The target is a DUF3501 family protein from Limnobacter.

Target sequence: MKPAPRHPGSGKSSPDHANTAMAKISRDSLLKPATYAAQRAEWRERVIPFKKLRTVHIGKQATVLFENEFTVRYQLQEMIRVDKSMETDDLAHELAVYNALIPTNQALKATLMLEFVDADIRDAKLAQLQGIEQAVWLKVDGHPPVHGRPIPGLDERNTDRASSVYFLSFQLSPEAARDFICGEAVAMGIDHPAYRHSVDEISPETQSVLMEDLKLN

Starting minibinder sequence: MKTREERRKTALPLMKYAFLAYVDRFGLPDKESAIELFLENFEDYEDLLEELGEPDEDFLEFIRRVYE

All structures and outcomes described here were computed with a structural model and have not been verified by measurement.

## Candidate 1: K16Q

Lys16, in the binder's first helix, formed a salt bridge with the target's Asp83. The predicted affinity of the K16Q variant came out about even with that of the starting design, and the substitution was not kept. Gln16 gave up the salt bridge and only brushed the target's Met79 and Tyr98, which suggests that this charge pair contributed little.

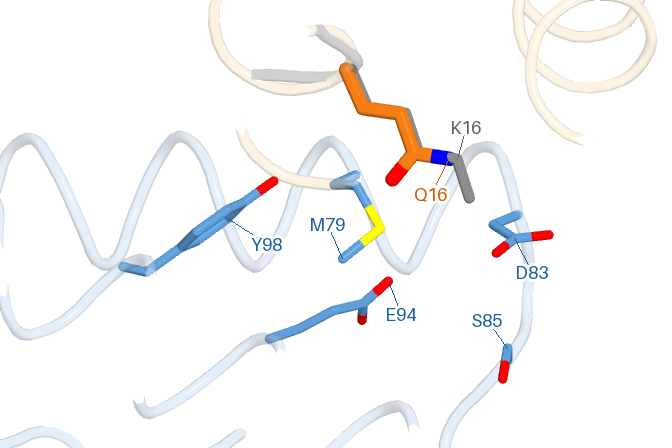
K16Q near the target's Met79, Asp83 and Tyr98, with the old side chain in gray, the new one in orange and target residues in blue. The close-ups each come from a single predicted structure, whose polar contacts are dashed; the description keeps to bonds found in a majority of the models.

## Candidate 2: F26S

Phe26, in the binder's first helix, rested against the target's Met113 and Glu115. With F26S, the complex was predicted to form less readily than with the starting design. Ser26 made no lasting contact, and the binder's Ala18 and Leu37 also lost packing. A small polar side chain probably could not cover the surface that the ring had covered.

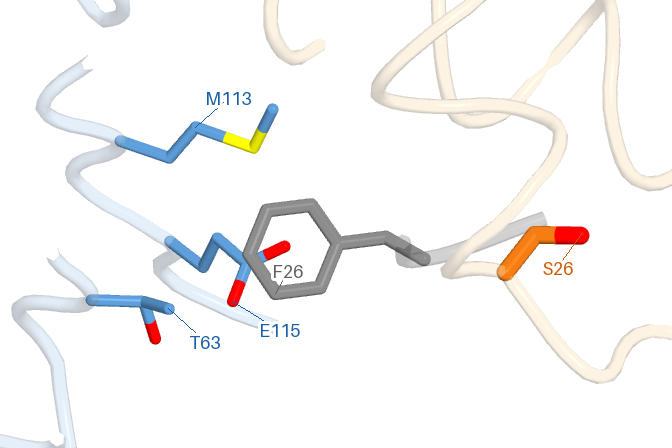
F26S with the target's Thr63, Met113 and Glu115.

## Candidate 3: D44P

Asp44, near the start of the binder's third helix, had no consistent contact with the target. According to the prediction, the D44P variant bound better than the starting design, and it became the best design so far.

Pro44 lightly touched the target's Leu154, Asp155 and Arg157, while the binder's Glu43 gained a backbone hydrogen bond to the target's Ser163. Proline suits the first turn of a helix and may have steadied this segment. Removing a negative charge near Asp155 may also have helped.

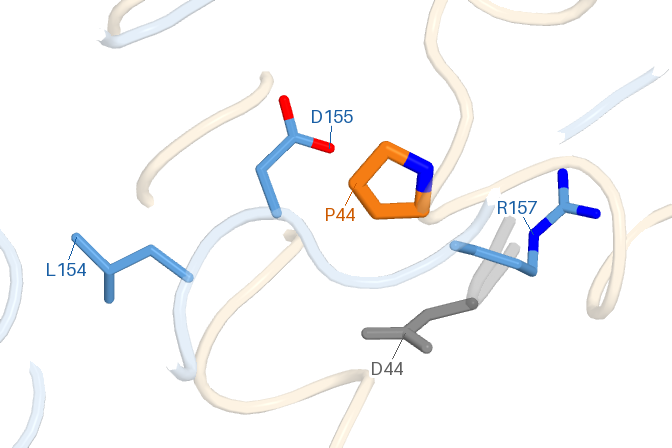
D44P with the target's Leu154, Asp155 and Arg157.

## Candidate 4: E40H

Glu40, in the binder's second helix, held no stable target contact in the D44P design. In the model, the E40H variant bound about as strongly as the best design so far, and it was not carried forward. His40 lay against the target's Arg161 and hydrogen-bonded to it, but this added contact brought no evident benefit.

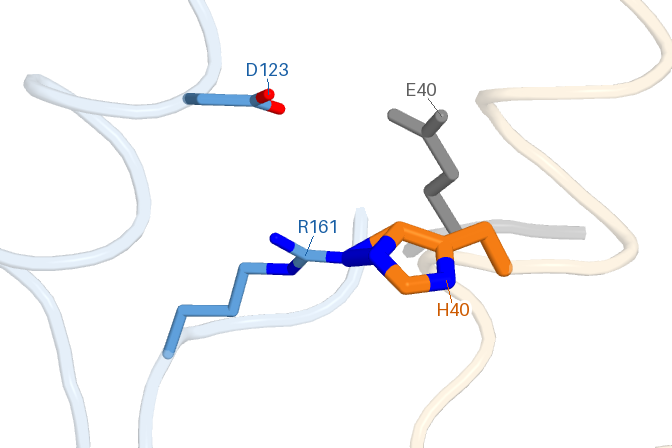
E40H with the target's Asp123 and Arg161.

## Candidate 5: R65E

Arg65, in the binder's fourth helix, leaned on the target's Val82 and engaged Asp83 through both a salt bridge and a hydrogen bond to its backbone. The R65E variant looked, in the prediction, like a worse binder than the best design so far.

Glu65 reached the target's Lys84 and hydrogen-bonded to its backbone, but it also put a negative charge beside Asp83. The binder's Phe62 lost contact with the target's Met79 as well. Turning an attraction into a repulsion was the likely cost.

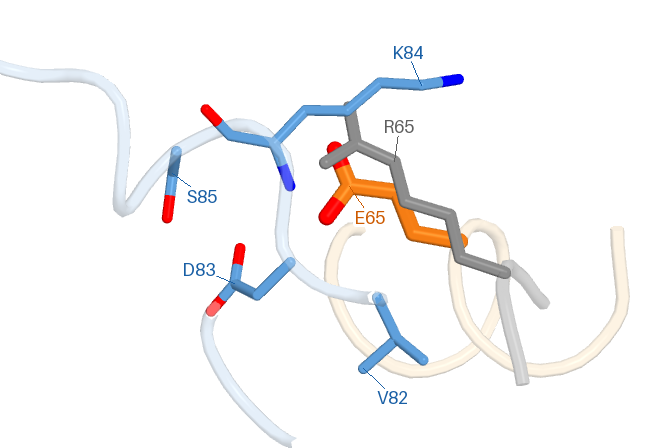
R65E with the target's Val82, Asp83 and Lys84.

## Candidate 6: A21S

Ala21, in the binder's first helix, grazed the target's Gln75 and Met113. Set against the best design so far, the computed affinity of the A21S variant came out roughly level, so alanine stayed. Ser21 formed a hydrogen bond with Gln75. A hydroxyl must shed water to enter an interface, and the new bond may only have repaid that cost.

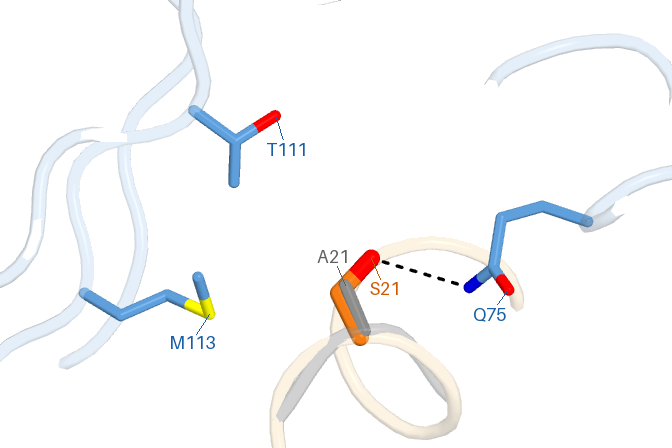
A21S with the target's Gln75, Thr111 and Met113.

## Candidate 7: E43S

Glu43, at the start of the binder's third helix, lay against the target's Arg157 and Thr159 and made a backbone hydrogen bond to Ser163. Its negative charge sat near the target's Glu133 and Asp155. With E43S, the complex was expected to form more readily, and this variant, carrying both D44P and E43S, became the best design so far.

Ser43 kept the backbone bond and added a hydrogen bond to Asp155. The gain probably came from replacing a carboxylate, repelled by its acidic neighbours, with a short, neutral side chain able to bond to one of them.

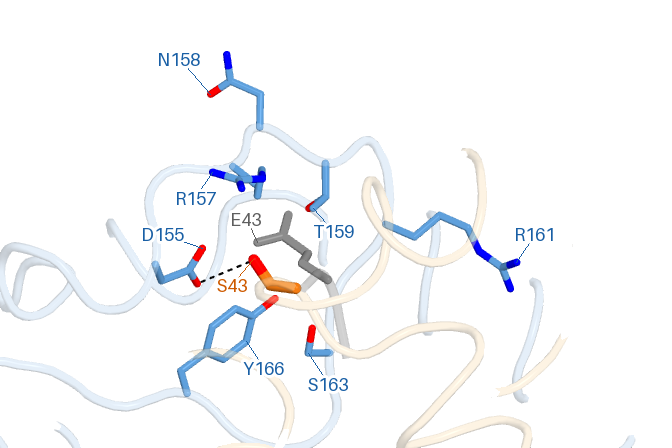
E43S with the target's Asp155, Arg157, Thr159 and Ser163.

## Candidate 8: E40H

The binder's Glu40 still had no persistent target contact in the design containing Ser43. According to the prediction, adding E40H here made the binder bind worse than the best design so far.

This time His40 found no partner, and the binder's Ser33 and Glu36 lost their polar bonds to the target's Arg122. The contacts at position 40 did not explain the decline, but the contrast with candidate 4 suggests that a substitution's effect can depend on the surrounding sequence.

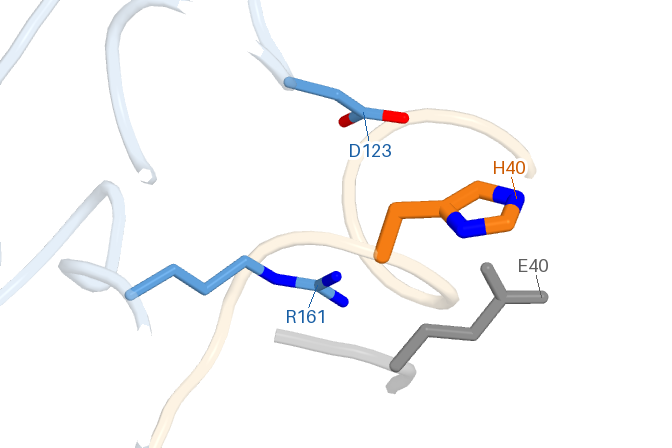
E40H with the target's Asp123 and Arg161.

## Candidate 9: F42L

Phe42, in the loop between the binder's second and third helices, made only glancing contact with the target's Ser163, Val165 and Phe167. The F42L variant was modelled as binding less strongly than the best design so far.

Leu42 settled against the target's Ser164. The binder's Asn41 and Glu46 gained polar bonds, while its Ser33 and Glu36 lost theirs to the target's Arg122. The ring may have mattered more for positioning the loop and second helix than for touching the target.

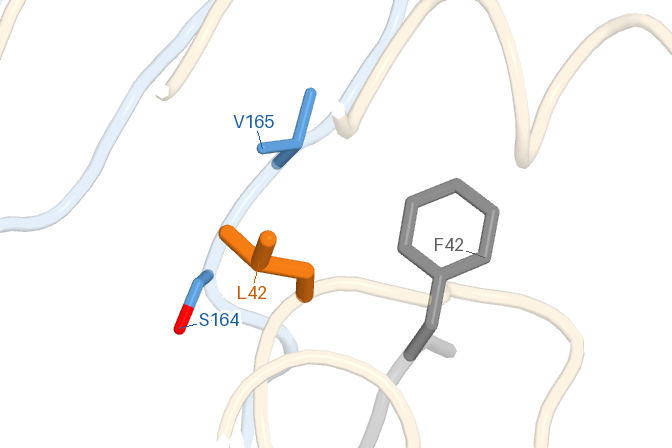
F42L with the target's Ser164 and Val165, the old binder laid onto the new pose.

## Candidate 10: A21S

In the design containing Ser43, the binder's Ala21 lightly touched the target's Gln75, Thr111 and Met113. The A21S variant now looked like a weaker predicted binder than the best design so far.

Ser21 again hydrogen-bonded to Gln75, while the binder's links from Ser33 and Glu36 to the target's Arg122 disappeared. The extra bond helped in neither background, consistent with a site that offers little net reward for a hydroxyl. The local contacts did not show why the two outcomes differed.

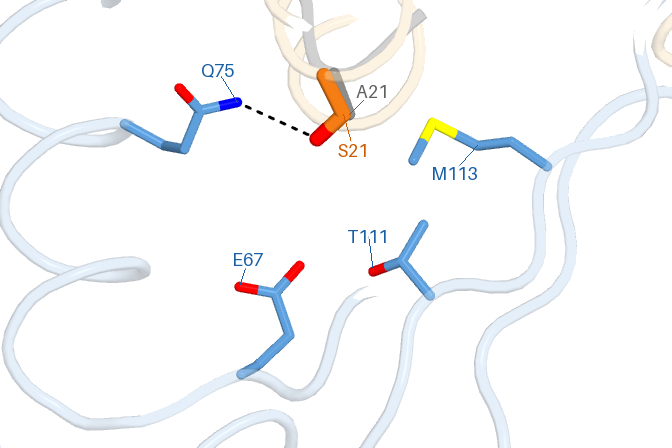
A21S with the target's Glu67, Gln75, Thr111 and Met113.

## Candidate 11: N41G

Asn41, at the end of the binder's second helix, touched the target's Leu126, hydrogen-bonded to Arg161 and made a backbone hydrogen bond to Ser163. The predicted affinity of the N41G variant fell behind that of the best design so far. Gly41 kept only faint contact with these three residues. Losing the side chain probably removed an anchor, and glycine may also have loosened the backbone.

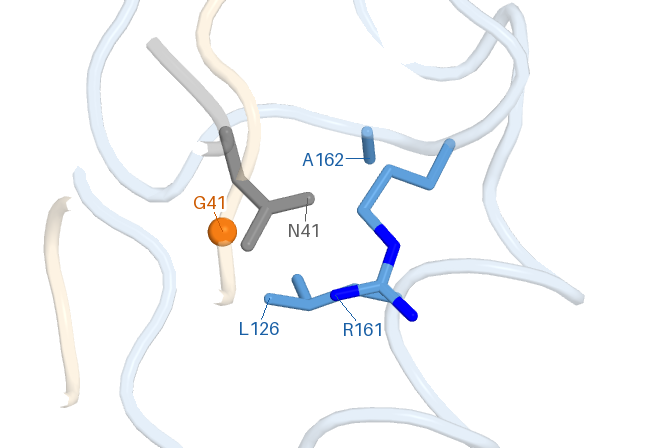
N41G with the target's Leu126, Arg161 and Ala162.

## Candidate 12: R7W

Arg7, early in the binder's first helix, did not reliably touch the target. With R7W, the complex was predicted to form less readily than with the best design so far.

Trp7 found no lasting contact either. Nearby, the binder's Lys9 lost its salt bridge to the target's Asp90, and the binder's Thr10 lost its hydrogen bond to the target's His93. The effect seemed indirect, perhaps a small shift of the helix around the bulky ring.

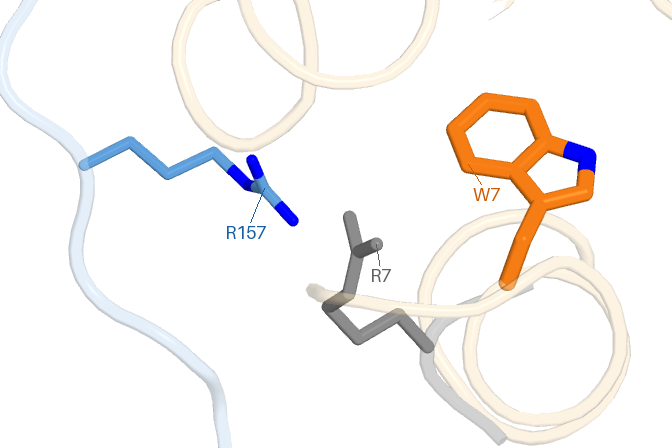
R7W with the target's Arg157.

## Candidate 13: K9G

Lys9, in the binder's first helix, formed a salt bridge with the target's Asp90. According to the model, the K9G variant bound worse than the best design so far. Gly9 only skimmed the target's His93 and Val97, and the neighbouring Thr10 no longer hydrogen-bonded to His93. Both the missing charge pair and glycine's tendency to destabilize helices could have contributed.

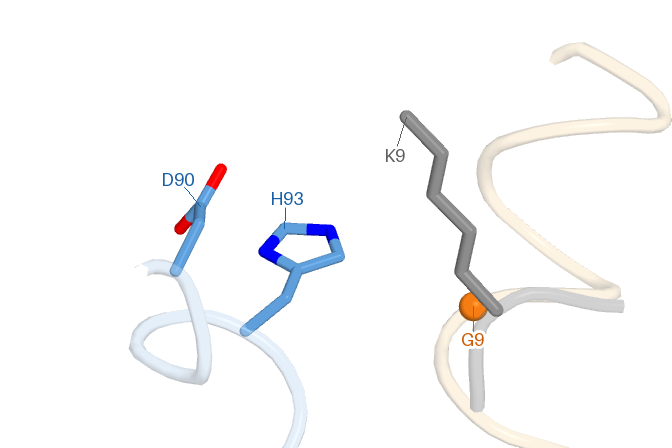
K9G with the target's Asp90 and His93.

## Candidate 14: N41Q

The binder's Asn41 bridged the target's Leu126, Arg161 and Ser163, and N41Q lengthened its side chain by one carbon. The variant was computed to bind less strongly than the best design so far.

Gln41 hydrogen-bonded to the target's Asp123 and made a backbone bond with Arg161, but the Leu126 packing and the bond to Ser163 were gone. Together with the glycine result, this suggests that the site needs an amide with asparagine's particular reach.

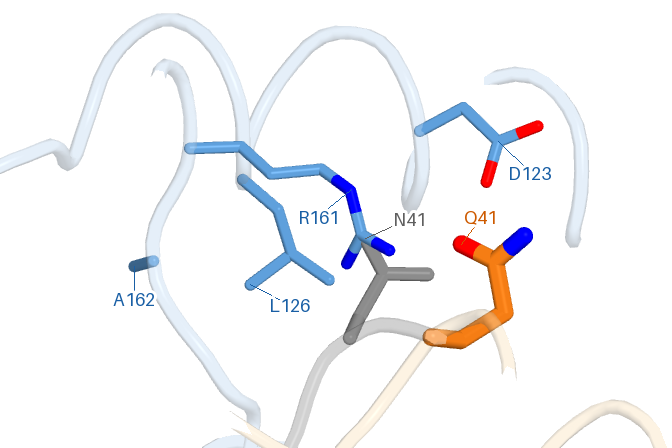
N41Q with the target's Asp123, Leu126 and Arg161.

## Candidate 15: F26L

In the best design so far, the binder's Phe26 covered the target's Met113, Leu114 and Glu115. In the prediction, the F26L variant looked like the poorer binder of the two.

Leu26 touched the target's Glu115 and Val117 but no longer packed with Met113 or Leu114. Since serine had also fallen short here, the broad, flat ring probably mattered, and hydrophobicity alone was not enough.

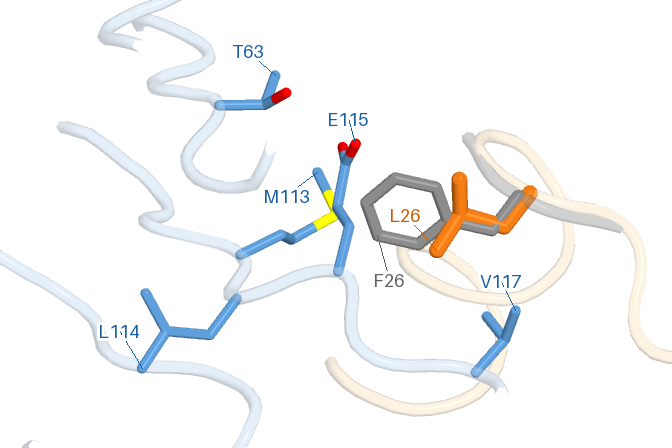
F26L with the target's Met113, Leu114, Glu115 and Val117.

## Candidate 16: L37F

Leu37, in the binder's second helix, nestled against the target's Arg122 and Ser164. The modelled affinity of the L37F variant came out behind that of the best design so far.

Phe37 touched the same two residues, while the binder lost its hydrogen bonds from Arg25 to the target's Thr63 and from Ser33 to Arg122. The larger ring may have displaced its neighbours without gaining any partner of its own.

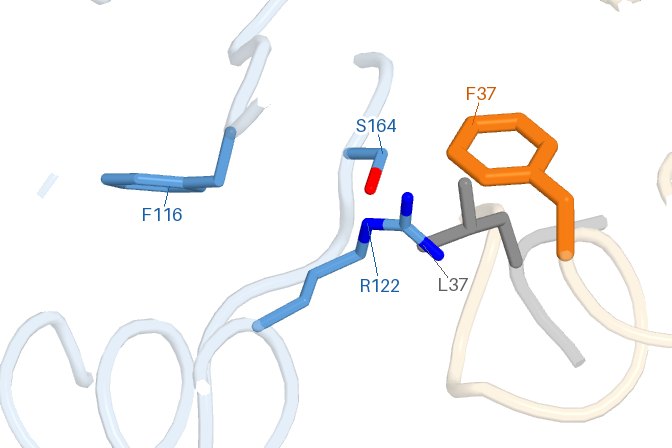
L37F with the target's Phe116, Arg122 and Ser164.

## The final design

The best design overall was candidate 7, which carried E43S and D44P. It was predicted to bind far better than the starting design, with a confidently modelled interface.

Final sequence: MKTREERRKTALPLMKYAFLAYVDRFGLPDKESAIELFLENFSPYEDLLEELGEPDEDFLEFIRRVYE

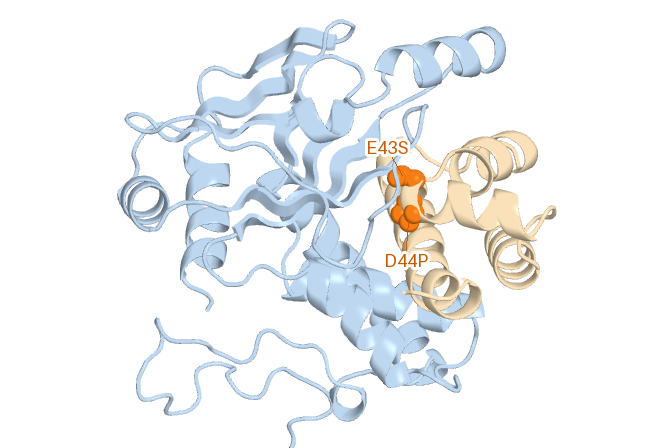
The whole final complex, with the target in pale blue, the binder in pale orange and the side chains that differ from the start as orange spheres.

## What this target wants from a binder

The predictions favor a first helix that lays nonpolar side chains along the target. The binder's Pro13, Leu14, Tyr17, Ala18 and Leu20 covered a surface including the target's Met79, Val97, Tyr98, Val165 and Phe167. Tyr17 also hydrogen-bonded to the target's Glu67, and the binder's Asp24 paired with the target's Arg44 and Lys51. These binder positions were never varied, so their importance is inferred from contacts alone.

Among the tested binder positions, the predictions favor an aromatic ring at 26 over the target's Met113, leucine at 37, asparagine at 41 and phenylalanine at 42. They favor positive side chains at 9 and 65, facing the target's Asp90 and Asp83, whereas the charge at 16 appeared dispensable. Both improvements came beside the target's Asp155, where a small hydrogen-bond donor at 43 and proline at 44 replaced acidic residues.

The predictions argue against negative charges near the target's Asp83 or Asp155, glycine in place of bonded side chains at binder positions 9 and 41, and added bulk at 7 or 37. An extra hydrogen bond, as seen with Ser21 or His40 in the binder, was not enough on its own to improve predicted binding.